# A nanobody interface with a Microbacteriaceae tail assembly chaperone

A glutamine on one of the target's helices lay where the CDR loops of the starting nanobody converged. Around it, the tail assembly chaperone E/41/14-like protein from Microbacteriaceae presented a mixture of charged residues, hydrophobic side chains and exposed loop backbone.

Target sequence: MATVDITPSPRRKPLKVNYGDEQFLLSTRVPLELINAQDSIPRPKVMAGSQKDAYQQQVGIAVIAAFVENVIPEDFRAVLDLNDVAQVFEAWSEASGWGKSPSSDRSGGATKLSSSSNYDEAD

Starting nanobody: EVKLVESGGGLVQPGGSLRLSCAASGSTSSVQSEGWYRQTPGKQRDLVADIFSDGILNYGDSVKGRFTISRDNTKNTVYLQMNSLKPEDTAVYYCYGYYYTPKSYWGQGTQVTVSS

The predicted pose of the binder on its target:
Amino acid sequence: MATVDITPSPRRKPLKVNYGDEQFLLSTRVPLELINAQDSIPRPKVMAGSQKDAYQQQVGIAVIAAFVENVIPEDFRAVLDLNDVAQVFEAWSEASGWGKSPSSDRSGGATKLSSSSNYDEAD
Amino acid sequence: EVKLVESGGGLVQPGGSLRLSCAASGSTSSVQSEGWYRQTPGKQRDLVADIFSDGILNYGDSVKGRFTISRDNTKNTVYLQMNSLKPEDTAVYYCYGYYYTPKSYWGQGTQVTVSS
């Protein structure tokens, strides 16, 4: 029988959101559904002009939809106005570290960063 | 609200180099891409280079091989190293960020002039 011991990575604190006179708690764990949503939109051959604009808009829609479905609790979703989703996402992105790809100070370049290799280095 | 401040522009001779910096004063965690555009009088802003949140880089055709974009997350700063500068690179260079929600933020611009 093979055995492995794994020390869990540190977890970020949940985010408390005050919404009017209500309070909600969001997990700061980044769900795979956000990553998959971003990767589901194919990059155009020409990443400029209208093709770039359309690509980035589609990515934004997919990621925001996945955020609402997978991060916002049902009781919060029931009262959360669509006009307020962006502010919640921005706060959650900061608290979770989602979307950040830390680079080493020495890379200096256009290095594609693996999300797994860079997640906790910014602590 | 994010504020973007460019620096590093100036006058340089053809064949020279400059390094532009764009420091962000707010959170960039919800940024989908960030980078640089440039504009000459009477023309639209043209893409120079940007970095996407997944690390993929994108360059305009006229600067490929001469310009390099990079990011320092600890300083929340994006850099544009410009080598082998030509007179046609003369423009106002604008830093920008594009967010998932979807917003664009722009800096005030920094002048780059390439002439003998």
């Amino acid at each position: 029988m093979a055995t492995v011991d794994i020390t869990p990575s540190p977890r970020r604190k949940p985010l408390k959101v005050n919404y009017g006179d209500e309070q909600f708690l969001l997990s700061t764990r980044v769900p795979l559904e956000l990553i998959n949503a971003q990767d589901s939109i194919p990059r155009p051959k020409v990443m400029a002009g209208s093709q770039k604009d359309a690509y980035q808009q589609q990515v934004g829609i997919a990621v925001i939809a996945a955020f609402v479905e997978n991060v916002i609790p049902e009781d919060f979703r029931a009262v959360l106005d669509l006009n307020d989703v962006a502010q919640v996402f921005e706060a959650w992105s900061e608290a979770s570290g989602w979307g950040k790809s830390p680079s080493s100070d020495r890379s200096g370049g256009a290095t594609k960063l693996s999300s797994s290799s860079n997640y906790d280095e910014a602590d | 609200e994010v504020k973007l401040v460019e620096s590093g522009g100036g006058l340089v001779q053809p064949g020279g180099s400059l390094r532009l910096s764009c420091a962000a004063s707010g959170s960039t965690s919800s940024v989908q891409s960030e980078g640089w555009y440039r504009q000459t009088p009477g023309k639209q802003r043209d893409l120079v280079a940007d970095i996407f949140s997944d690390g993929i880089l994108n360059y305009g055709d006229s600067v490929k091989g001469r310009f390099t974009i990079s990011r320092d997350n600890t300083k929340n700063t994006v850099y544009l190293q410009m080598n082998s500068l030509k007179p046609e690179d003369t423009a106002v260079y604008y830093c920008y960020g594009y967010y998932y929600t979807p917003k664009s933020y722009w800096g005030q611009g920094t002048q780059v002039t390439v002439s003998s």

All structures and changes in binding described here were computed, and none was measured. Residues are numbered sequentially along each chain, without an antibody numbering scheme.

In the starting model, that glutamine, target Q56, met binder Q32 and S33 of CDR1, F52 of CDR2 and Y98 of CDR3. Each round tested a mutation against the parent sequence, meaning the best design up to that point.

## CDR1, CDR2 and the target's charged residues

In round 1, S27D in CDR1 scored far below the starting sequence. The serine had formed a hydrogen bond with target E94, and the aspartate variant could not be placed reliably on the target. A carboxylate here would face a helix carrying both E90 and E94, so repulsion between like charges was a probable cause.

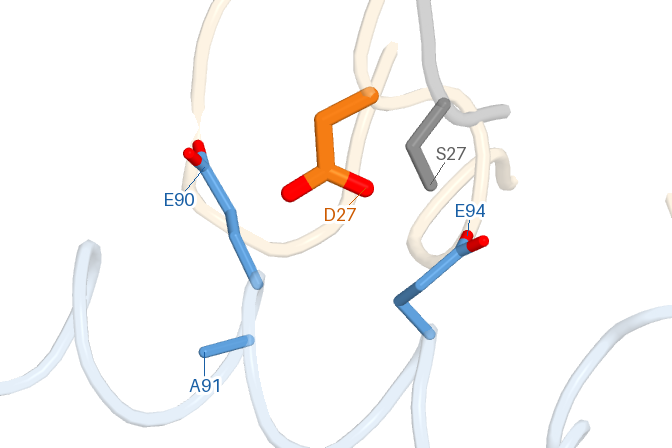
S27D is laid onto the parent's pose near target E90, A91 and E94, with the old side chain in gray, the new one in orange and target residues in blue. In every panel, a dashed line is a polar contact in that particular model; the text goes by what most predictions agree on, which may be fewer bonds.

Round 2 introduced I56F in CDR2, and predicted affinity increased. The isoleucine had rested against target R43 and K112, whereas the phenylalanine lay against R43 and M47. An aromatic ring pairs well with both a guanidinium group and a methionine, which may explain the gain. The pose also shifted: binder D54 gained a salt bridge to target R43, binder S30 exchanged packing for a hydrogen bond with target E90, and binder Y100 lost contact with target G60. I56F entered the parent sequence.

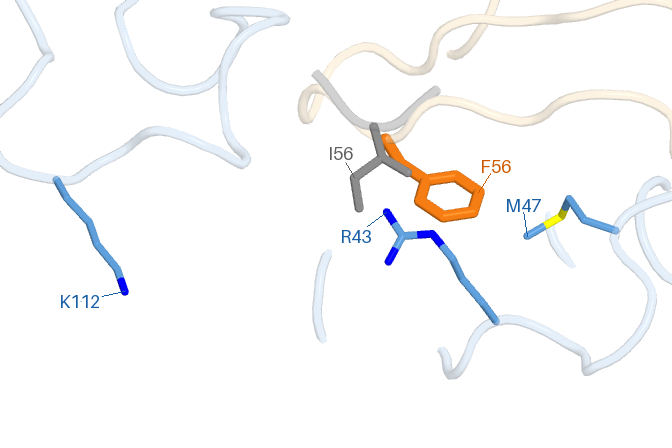
I56F is shown with target R43, M47 and K112.

D50G, the CDR2 mutation of round 3, was predicted to be severely damaging. The aspartate had made a salt bridge with target K52. Glycine kept no stable contact, and the nanobody adopted a different pose, suggesting that the charge pair had helped to set its orientation.

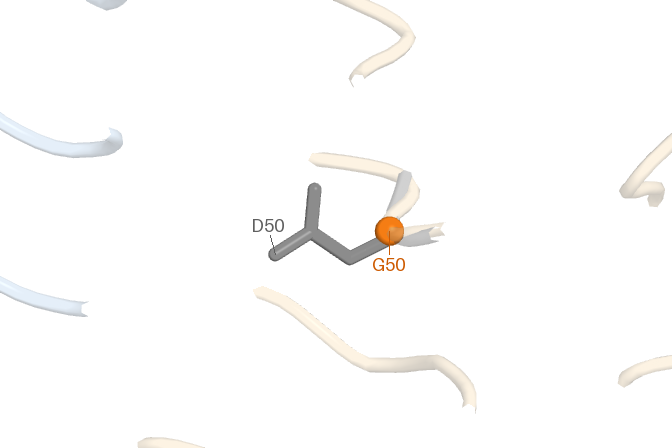
D50G is shown with the old binder laid onto the new pose and no target residue close enough to draw.

With G55Y in round 4, predicted binding was greatly reduced. This CDR2 glycine had only grazed target R106, and the tyrosine variant gave no dependable model of the complex. So faint a contact did not account for the loss. The ring may have lacked room, or the turn may have required a backbone conformation that glycine adopts most easily.

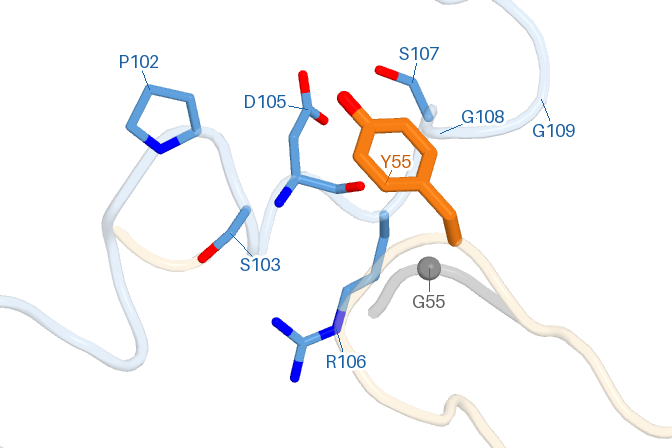
G55Y is laid onto the parent's pose beside target P102, S103 and D105 through G109.

Round 5 shortened an acidic side chain in CDR1 with E34D, which left predicted binding essentially unchanged. Neither residue held a persistent contact with the target. The pose shifted and binder S30 lost its hydrogen bond to target E90, apparently at little net cost. The parent sequence retained E34.

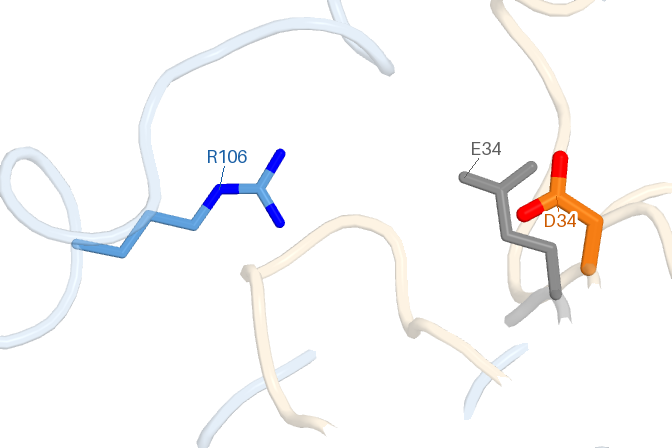
E34D is shown with target R106.

In round 6, F52I in CDR2 made the modelled interface deteriorate sharply. The phenylalanine had packed against target M47, Y55 and Q56, spanning a loop and a helix, and with isoleucine no convincing pose emerged. Hydrophobicity alone seemed insufficient, perhaps because a shorter, branched side chain could not cover the same surface as the flat ring.

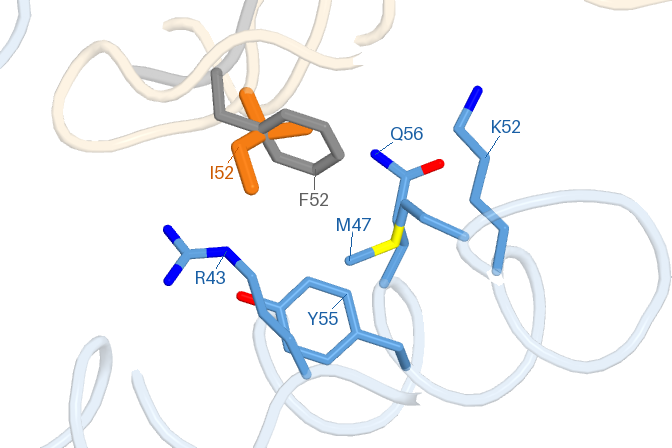
F52I is laid onto the parent's pose among target R43, M47, K52, Y55 and Q56.

## The acidic helix and the loop beyond it

Round 7 placed Y99K in CDR3, and the variant scored above the parent sequence. Where the tyrosine had merely brushed target E90, the lysine lay against it and formed a salt bridge, a good match for this acidic helix. The pose shifted as well, adding backbone hydrogen bonds from binder V31 to target G99 and from binder framework residue R71 to target S104. Both the charge pair and these bonds may have contributed. Y99K was carried forward with I56F.

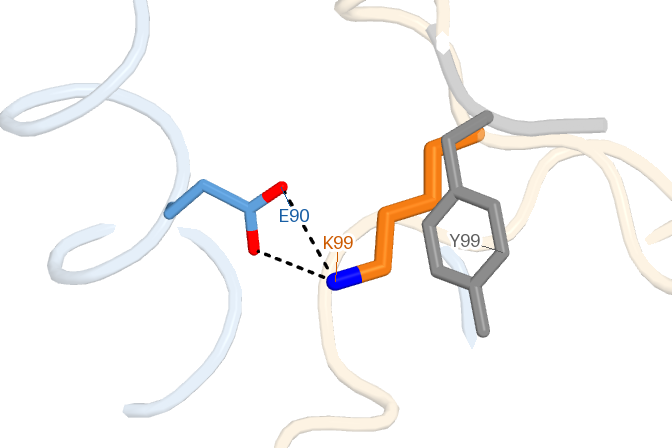
Y99K is shown with target E90.

S29F in CDR1, tested in round 8, was predicted to be tolerated, without a clear gain. The serine had hydrogen-bonded to the side chain and backbone of target E90 while touching S93 and E94. Phenylalanine gave up those bonds, kept the packing and extended it to target G97 and K100. Elsewhere, binder S53 lost contact with target G99, and binder R71 lost its bonds to target S104. The broader packing plausibly offset these losses, and S29 was retained.

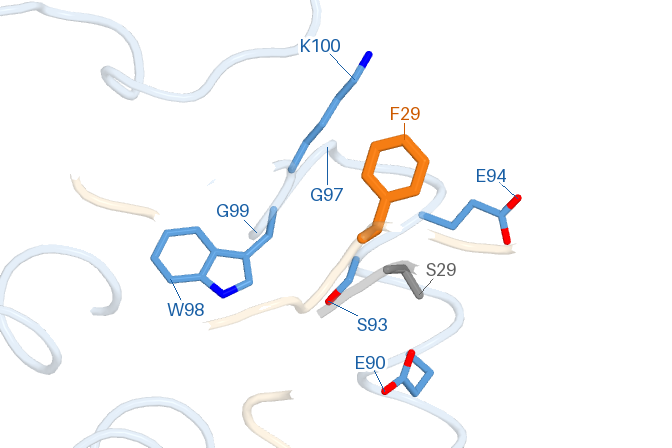
S29F is shown with target E90, S93, E94 and G97 through K100.

Round 9 tested S53E in CDR2, and predicted affinity decreased steeply. The serine had sat against target G99, whereas the glutamate reached to hydrogen-bond with target Q38. Binder Y100 meanwhile lost its packing against that glutamine, and hydrogen bonds from binder R71 to target S104 and from binder T101 to target E90 disappeared. The longer, charged side chain appeared to gain its bond at the expense of the surrounding interface.

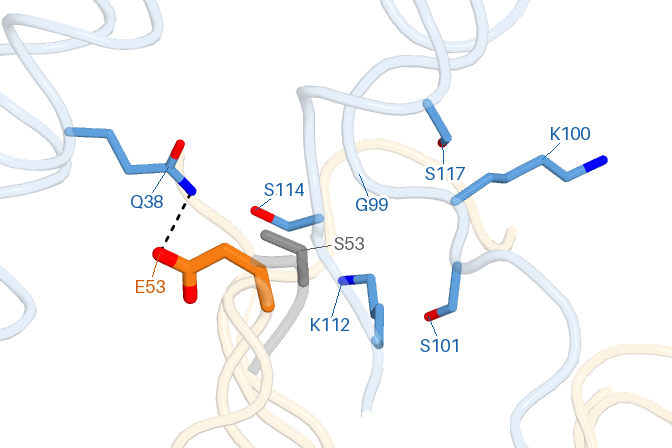
S53E is shown with target residues including Q38, G99, K100 and S101.

In round 10, G55T in CDR2 scored far below the parent sequence. The glycine now made only marginal contact with target P102, and the threonine variant had no well-defined placement. Since both threonine and the much larger tyrosine were damaging, the position probably depended on glycine's backbone freedom or left very little space for a side chain.

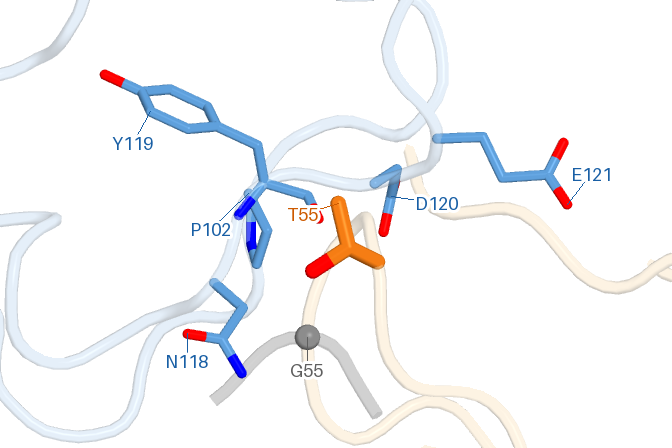
G55T is laid onto the parent's pose near target P102 and N118 through E121.

For S53T in round 11, predicted binding was about the same as before. Threonine rested against target G99 just as serine had. Set beside the glutamate result, this suggested that the CDR2 position suited a small, neutral residue and had room for an extra methyl group. The mutation was not adopted.

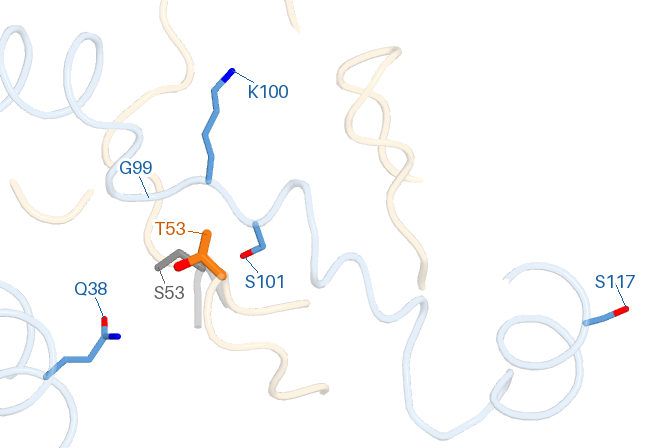
S53T is shown with target Q38, G99, K100, S101 and S117.

## The hydrophobic patch and the surrounding CDR contacts

Round 12 made T101V in CDR3, which scored roughly level with the parent sequence. The threonine had packed against target A86, F89 and E90 and hydrogen-bonded to the glutamate. Valine, similar in shape but without a hydroxyl, kept only the contacts with A86 and F89, while binder S30 lost its contact with target F89. The hydrogen bond therefore seemed dispensable, although T101 stayed in the parent sequence.

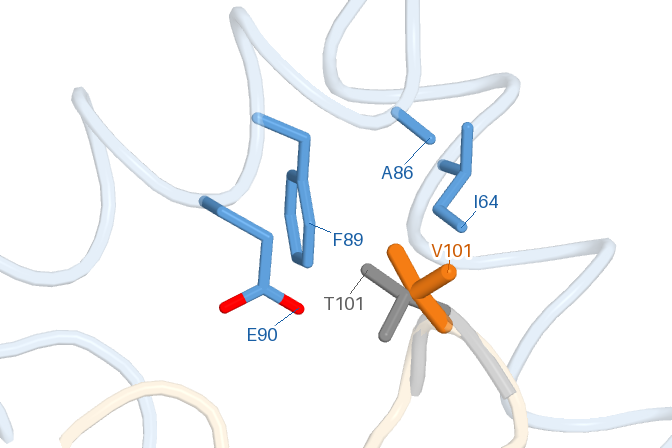
T101V is shown with target I64, A86, F89 and E90.

The neighbouring CDR3 mutation Y100E, in round 13, was predicted to be highly damaging. The tyrosine had nestled among target V59, V63, F89 and W98, and had both packed against and hydrogen-bonded to Q38. The glutamate variant yielded no trustworthy pose. The likely reason was the loss of aromatic packing, compounded by the cost of bringing a charge into a largely hydrophobic patch.

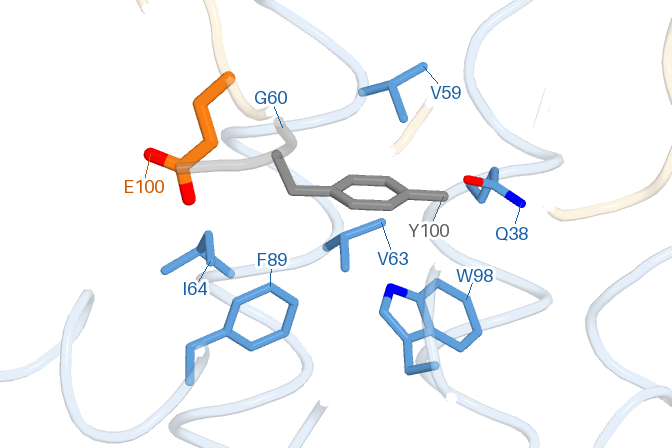
Y100E is laid onto the parent's pose among target Q38, V59, G60, V63, I64, F89 and W98.

After S33I in CDR1 in round 14, the modelled interface deteriorated greatly. The serine had hydrogen-bonded to target Q56, and the isoleucine variant could not be positioned with any certainty. Isoleucine has no hydroxyl to offer, and its bulk may also have crowded the other binder residues gathered around that glutamine.

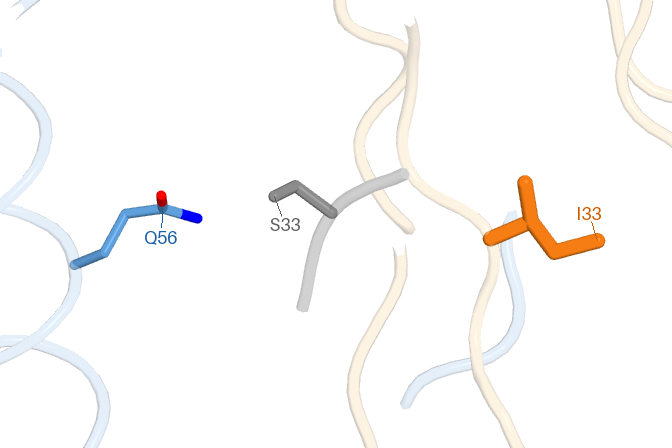
S33I is laid onto the parent's pose beside target Q56.

Round 15 introduced P102G in CDR3, and predicted binding was improved. Neither proline nor glycine made a lasting contact with the target, so the contacts did not explain the result. One possibility was that removing proline's backbone constraint let the preceding CDR3 residues settle more comfortably. P102G joined the parent sequence.

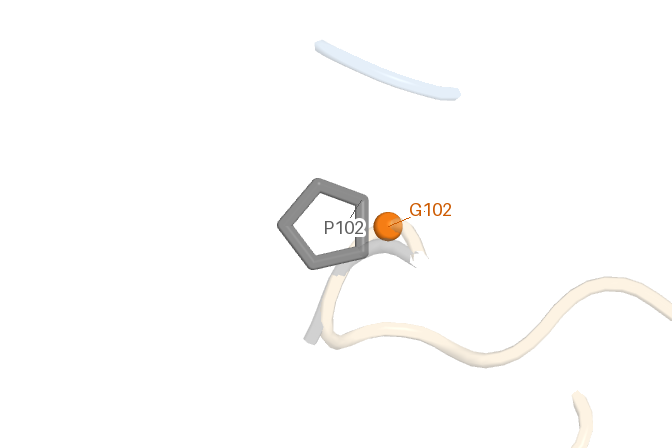
P102G is shown with no target residue close enough to draw.

In round 16, F56Y in CDR2 left predicted affinity effectively unchanged. Tyrosine lay against target R43 and M47 as phenylalanine had, which suggested that the ring supplied the useful interaction and the hydroxyl added little. The parent sequence kept F56.

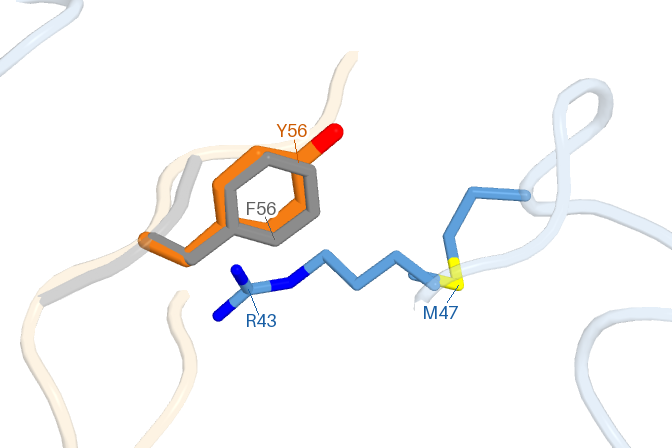
F56Y is shown with target R43 and M47.

## The interface as a whole

The best design combined I56F, Y99K and P102G. It scored far above the starting nanobody, and its interface was predicted with confidence.

Final nanobody: EVKLVESGGGLVQPGGSLRLSCAASGSTSSVQSEGWYRQTPGKQRDLVADIFSDGFLNYGDSVKGRFTISRDNTKNTVYLQMNSLKPEDTAVYYCYGYKYTGKSYWGQGTQVTVSS

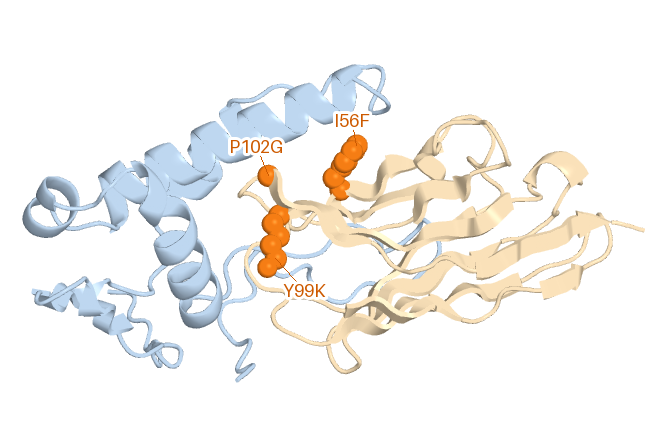
The whole final complex is shown with the target in pale blue, the binder in pale orange and the side chains that differ from the start as orange spheres.

The predictions favored aromatic side chains at binder position 100, in the patch formed by target V59, V63, F89 and W98, and at position 52, against target Q56. They also favored phenylalanine or tyrosine at binder position 56, against target R43 and M47. Charges were best matched locally, with binder D50 facing target K52 and binder K99 facing target E90. Small hydroxyl-bearing residues suited the other close contacts: serine at binder positions 27 and 33, bonding to target E94 and Q56 respectively, and serine or threonine at position 53 beside target G99. Glycine was preferred at binder positions 55 and 102, possibly for reasons of loop conformation, while positions 29, 34 and 101 tolerated the substitutions tried.

By the same predictions, a binder for this site should avoid acidic residues at positions 27, 53 and 100, added side chains at position 55 and hydrophobic bulk at position 33. It should also keep both the carboxylate at position 50 and the ring at position 52.